# Minibinder variants against a Bacteroidota polymerase beta nucleotidyltransferase domain-containing protein

Target sequence: MIHRSLQKYLPQMISLFKKHKVKNAYVFGSAVTGNFNEKSDVDFLVNLNEGLDPVDAGEHLWDLADELEELLNRKIDLLTERSLKNPFFIKELSETKVVIYG

Starting binder: DRRRRILELWVEFLRAWAAGDEARQREAARRIGEVSRRNGFDIATLRRAVRIIYRLRGDDDEREFRRALSRAARLAGIPQ

This is the structural model for those sequences.
């Protein structure tokens, strides 16, 4: 379960994910582990629909990041599964991430 | 639009960086500087753009990313 302060934004976040061709999205990090406060970044793992060329995908992720920061009034970090290389991090993420879309 | 153009140039820069092609790095960075000045992109905006493209390529080496960004900024004439 993601932190309560983020739960109220779920409908709006889902709308942004649909707008930006997101296939599925997760929250991880402090927003799901309980060490979350007003200054914490929000960590998203986002996978876009297949078939997007890199520049189209980049535009969607760039716009999504800006819009999420504006919505949540916080810094956010976007990762994709394609960018994950560290097997210990991948395992930890698979055990703690919370699905929010898709 | 102007975001799409800068993303295309970052793709080119990162390809040149991976290939060790300094001439292509310089040319891509020169154009990044030109587009950034024309459109008023600051370093924070450029950093976000390049990080997005870097991650889409399946890379997550923070030290390598910082080196690539630093080189691009120097070649583009963008203060950092």
């Amino acid at each position: 379960m993601i932190h309560r302060s983020l739960q109220k934004y779920l409908p709006q976040m889902i709308s942004l994910f649909k707008k930006h061709k997101v296939k599925n999205a997760y929250v991880f990090g402090s927003a799901v582990t309980g060490n979350f406060n007003e200054k914490s970044d929000v960590d998203f793992l986002v996978n876009l629909n297949e078939g997007l060329d890199p520049v189209d995908a980049g535009e969607h992720l760039w716009d999504l990041a800006d819009e999420l920061e504006e919505l949540l009034n916080r810094k956010i970090d976007l990762l994709t599964e394609r960018s994950l290389k560290n097997p210990f991090f991948i395992k930890e993420l698979s055990e703690t991430k919370v699905v929010i879309y898709g | 639009d102007r975001r799409r153009r800068i993303l295309e140039l970052w793709v080119e820069f990162l390809r040149a960086w991976a290939a060790g092609d300094e001439a292509r790095q310089r040319e891509a960075a020169r154009r990044i500087g030109e587009v950034s000045r024309r459109n008023g992109f600051d370093i924070a905006t450029l950093r976000r753009a390049v990080r997005i493209i870097y991650r889409l390529r399946g890379d997550d080496d923070e030290r390598e990313f910082r080196r690539a960004l630093s080189r691009a900024a120097r070649l583009a004439g963008i203060p950092q």

All structures and outcomes here came from computational prediction, and none was confirmed by experiment.

## R3N and L56Q

The mutant carrying R3N and L56Q ranked far lower than the starting design, which remained the baseline. In binder helix 1, R3 had lain against target W62 and formed salt bridges with target D63 and D66. In helix 3, L56 had touched target A57 and L61. The mutant could not be placed reliably, so lost charge pairing and lost hydrophobic packing were both only possible causes.

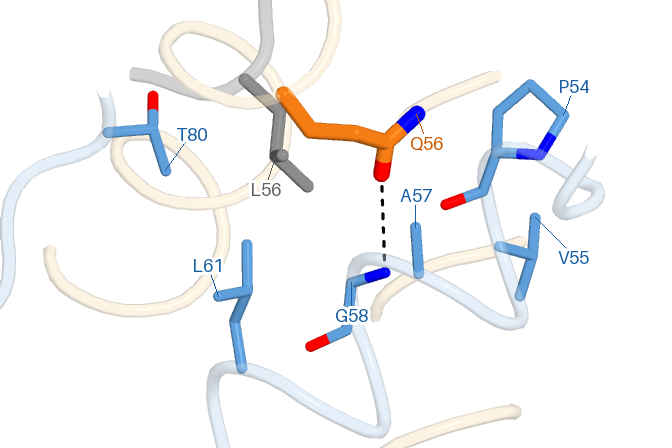
L56Q near target A57 and L61, with the old side chain gray, the new one orange and target residues blue. Only one of the repeated predictions is pictured each time, with dashes for its possible hydrogen bonds; the text goes by what most predictions agree on, which may be fewer bonds.

## V11A, I52Q and D60P

Together, V11A, I52Q and D60P reduced predicted binding. Binder V11 had only grazed target V55, but I52 had rested on target G58, L61 and W62, and D60 had hydrogen-bonded to the backbone of target K85. Glutamine may have suited the nonpolar patch poorly, and proline may have constrained the loop, but no dependable complex emerged to support either idea.

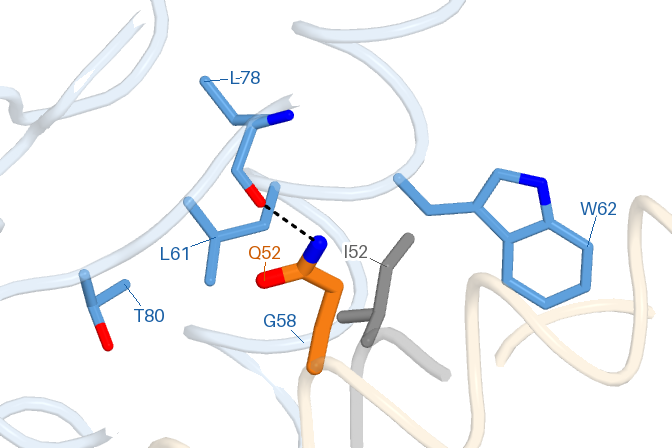
I52Q beside target G58, L61 and W62.

## D59G

The loop substitution D59G greatly improved predicted binding and entered the baseline. Aspartate and glycine alike only brushed target S83, so contacts did not explain the gain. Glycine may have let the binder loop adopt a more favorable backbone shape.

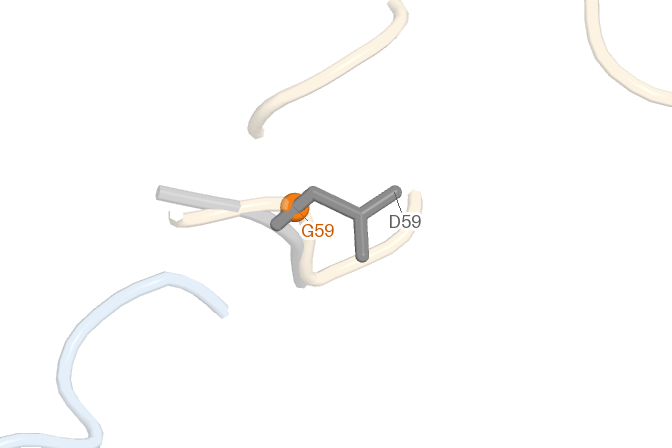
D59G, with no target residue near enough to be drawn.

## R55K

With R55K, predicted affinity decreased sharply. From binder helix 3, the arginine had formed a salt bridge with target D77 and a hydrogen bond to the backbone of target L78, both in a strand. Lysine kept the packing against target L79 and S83 but lost both polar links. Positive charge alone was apparently insufficient, perhaps because the site needed arginine's longer reach and broad guanidinium group.

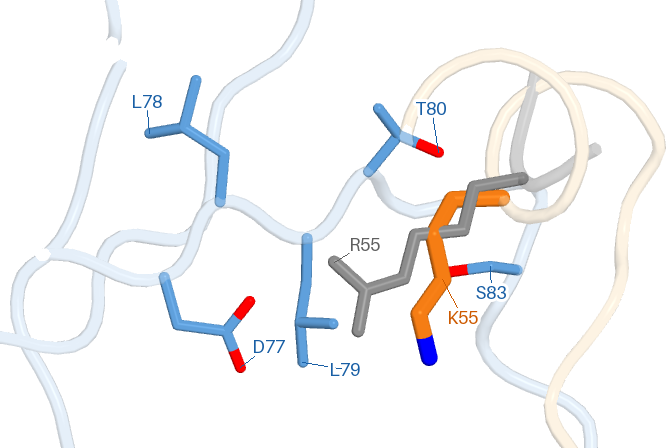
R55K with target D77, L78, L79 and S83.

## R48V, A49Q and R55E

Combining R48V, A49Q and R55E gave a mutant that ranked far lower. Valine gave up the salt bridges from binder R48 to target D66 and E69, while Q49 touched target G58 as well as W62. Binder E55 paired with target K85, where arginine had paired with D77. The whole binder shifted, and its I52 left target G58 and W62. Removing basic anchors from an acidic surface plausibly drove the move.

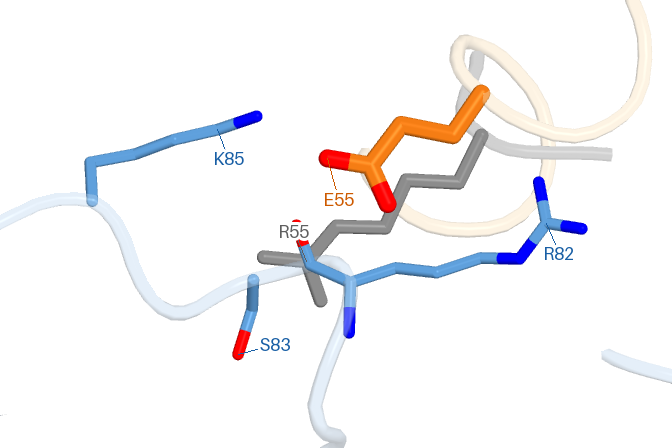
R55E near target R82, S83 and K85, with the old binder laid onto the new pose.

## R3E, R4P and R48I

Predicted binding was greatly reduced by R3E, R4P and R48I, and the binding geometry became uncertain. Each binder arginine had made salt bridges: R3 with target D63 and D66, R4 with target D56 and E59, and R48 with target D66 and E69. Beyond removing these partners, the substitutions could have introduced repulsion through glutamate and disturbed helix 1 through proline.

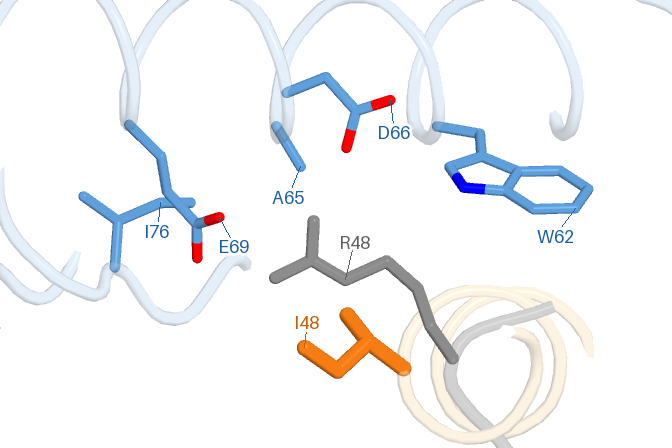
R48I near target W62, D66 and E69, with the mutant laid onto the earlier design's pose.

## D1S and R57L

The mutant with D1S and R57L ranked higher and became the baseline. Neither original residue had held a steady contact. Now binder S1 hydrogen-bonded to target E59, and L57 packed against target P54. Other contacts rearranged, including loss of the salt bridge from binder R4 to target E59. Either removing an acid near a target glutamate or covering the nonpolar proline ring could have helped.

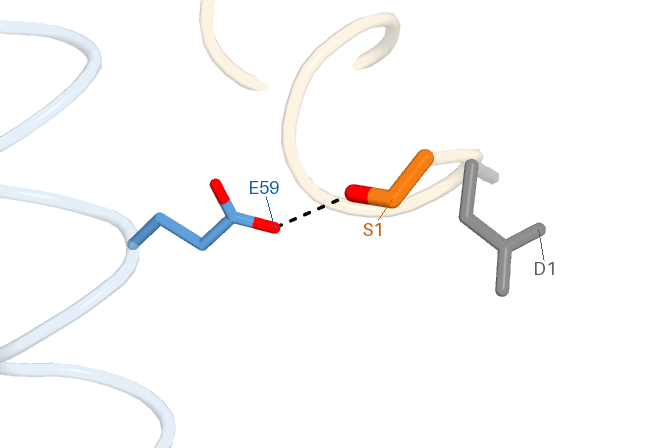
D1S beside target E59.

## R48L and I53H

Predicted affinity decreased steeply with R48L and I53H. Binder R48 had touched target A65 and paired with target D66 and E69, whereas I53 had scarcely reached target P54 and G58. Leucine could not supply those salt bridges, though with no trustworthy placement of the mutant, harm from the histidine remained possible too.

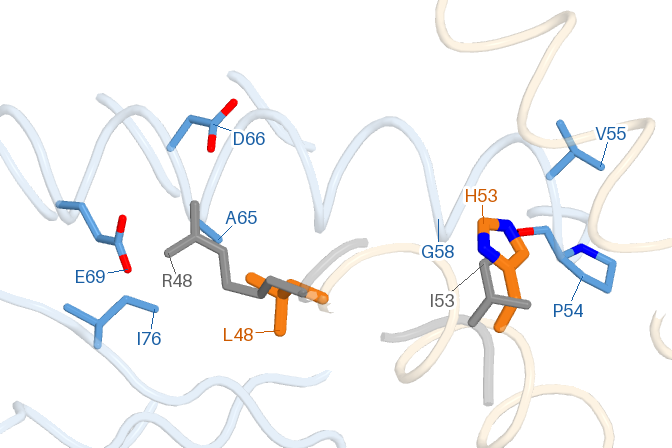
R48L and I53H with target P54, G58, A65, D66 and E69.

## R2P, I6L and R48K

R2P, I6L and R48K improved predicted binding, and all were carried forward. Binder position 2 still had no steady target contact, and L6 lay against target W62 as isoleucine had. Binder K48 retained the salt bridges to target D66 and E69 and packed against W62 in place of A65. Elsewhere, binder R4 regained its salt bridge to target E59 as S1 lost its hydrogen bond. Lysine thus appeared acceptable at position 48, although no single substitution could be credited.

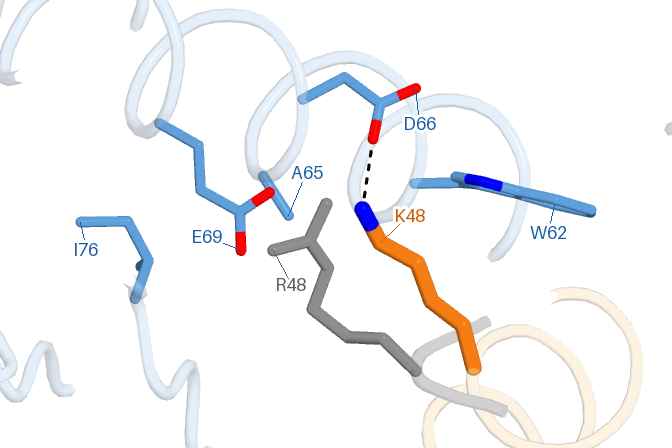
R48K among target W62, A65, D66 and E69.

## E8I and V11W

Introducing E8I and V11W lowered the ranking. Binder position 8 stayed against target V55. The bulky W11 reached target P54, but binder L57 lost its contact there, suggesting that tryptophan displaced a useful interaction.

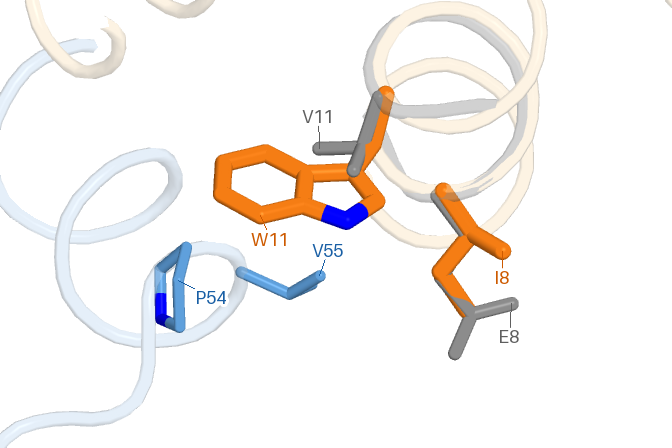
V11W and E8I next to target P54 and V55.

## L7Y, T45M and D60Y

The L7Y, T45M and D60Y mutant ranked far below the baseline, with no reliable bound arrangement. Binder L7 had fitted against target G58, E59 and W62, T45 against target W62, and D60 against target K85. Larger side chains may have crowded the space around the target tryptophan, but their effects could not be separated from the loop change.

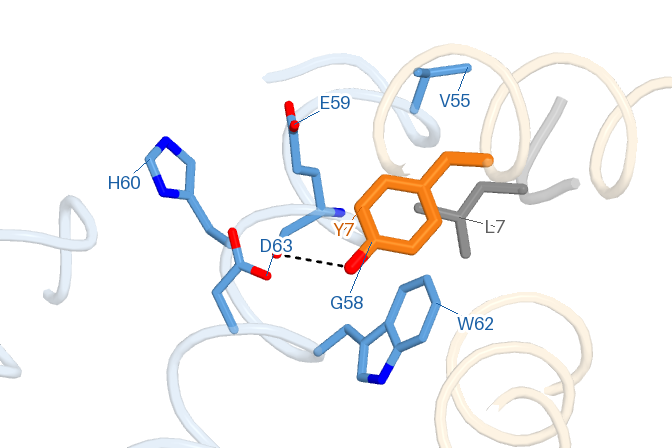
L7Y facing target G58, E59 and W62.

## R3M, I52V and L56I

R3M, I52V and L56I brought a large decrease in predicted affinity. Binder M3 still touched target W62 but lacked the salt bridges to D63 and D66, and the shorter V52 no longer reached target L61 or W62. Binder L6 and L7 also left that tryptophan, and K48 lost target D66. Binder I56 gained packing and a backbone hydrogen bond to target R82, which seemingly could not offset these losses.

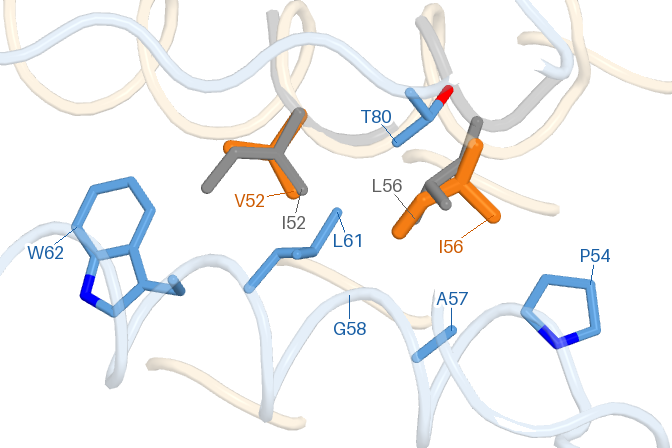
L56I and I52V with target P54, A57, G58, L61 and W62.

## R55K, L57I and D60L

Predicted binding was reduced with R55K, L57I and D60L. This time binder K55 kept the hydrogen bond to the backbone of target L78, yet it again lacked the salt bridge to D77, a likely weakness of both lysine mutants. Binder I57 and L60 only skimmed target P54 and K85, respectively, and binder G58 lost its hydrogen bond to target K85, so several losses may have contributed.

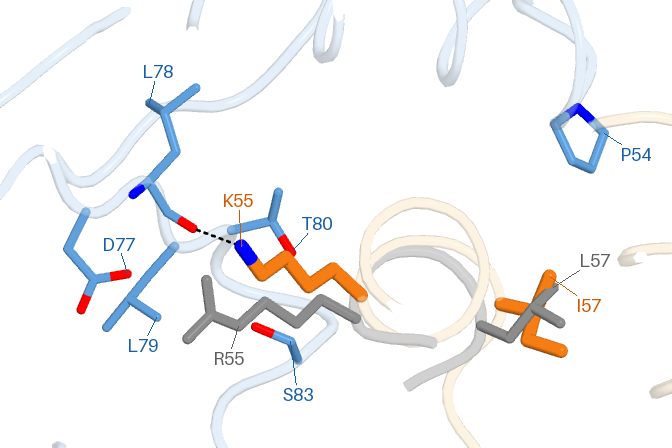
R55K and L57I near target P54, D77, L78 and S83.

## E8D, G58S and D60Y

With E8D, G58S and D60Y, the design ranked much lower. Binder D8 preserved the contact with target V55. In the binder loop, S58 lost glycine's backbone hydrogen bond to target K85, while Y60 traded target K85 for packing and a backbone hydrogen bond with S83. Glycine may have allowed a loop shape that serine disfavored, though it was never replaced alone.

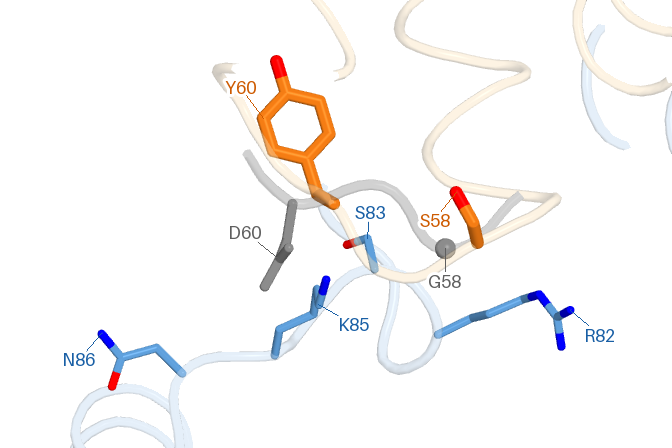
D60Y and G58S beside target R82, S83, K85 and N86.

## E8V and I52L

The pair E8V and I52L decreased predicted affinity. Binder V8 still met target V55, and L52 kept target L61 and W62 but lost target G58. Isoleucine's branching may have better filled the space over that glycine, although removing the glutamate could also have mattered.

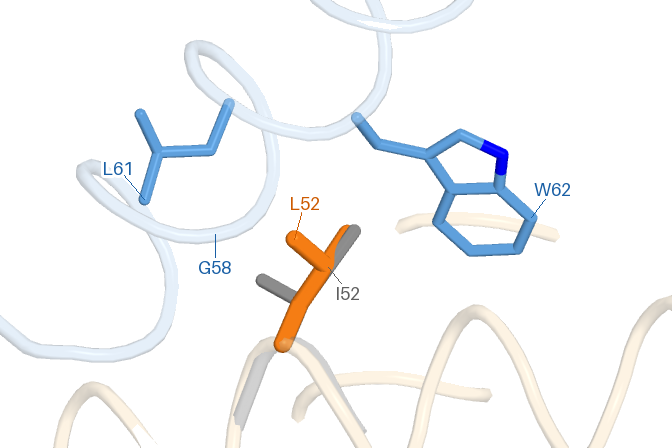
I52L against target G58, L61 and W62.

## R4H and K48F

R4H with K48F strongly reduced predicted binding. Binder H4 kept its packing and hydrogen-bonded to target E59, but the salt bridges to target D56 and E59 disappeared. Likewise, binder F48 lay against target W62 and A65 without pairing with D66 or E69. Packing apparently could not replace charge complementarity along this acidic helix.

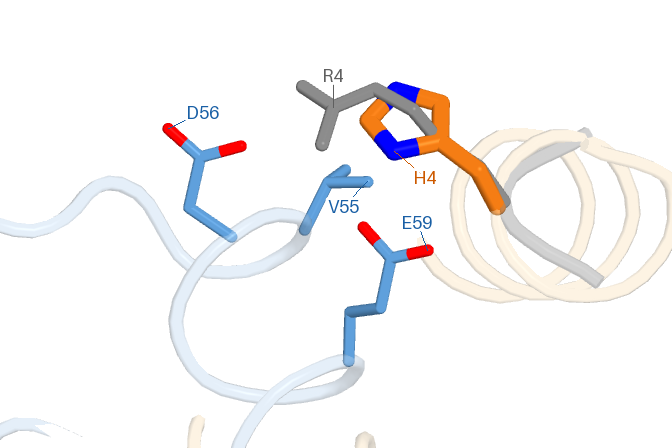
R4H with target V55, D56 and E59.

## The best design: D1S, R2P, I6L, R48K, R57L and D59G

The best design ranked far higher than the start and had a confidently predicted interface.

Its sequence: SPRRRLLELWVEFLRAWAAGDEARQREAARRIGEVSRRNGFDIATLRKAVRIIYRLLGGDDEREFRRALSRAARLAGIPQ

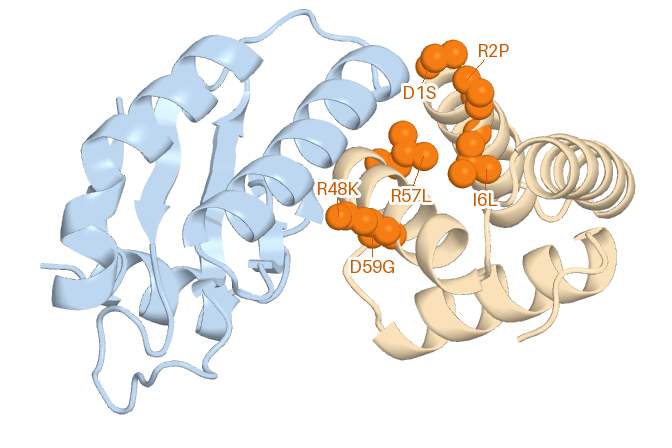
The whole final complex, with the target pale blue, the binder pale orange and side chains that differ from the start as orange spheres.

## What the predictions favored

The predictions favored close, mostly aliphatic packing around target W62, supplied by binder L6, L7, T45, A49 and I52. Binder L56 and L57 extended this patch to target A57, L61 and P54. Mutants that replaced I52 with glutamine, valine or leucine all ranked lower, always alongside other substitutions.

Around the patch, the target's acidic residues favored basic partners: arginine at binder positions 3 and 4, and lysine or arginine at 48. Single substitutions gave the clearest evidence, supporting arginine at binder position 55, opposite target D77, and glycine at 59. The favored binder loop also kept G58 and D60 in contact with target K85.

The predictions argued against neutralizing or reversing the basic anchors, placing glutamine in the hydrophobic patch, and adding bulky aromatics at binder positions 7 or 11, although these cautions rested on combined substitutions.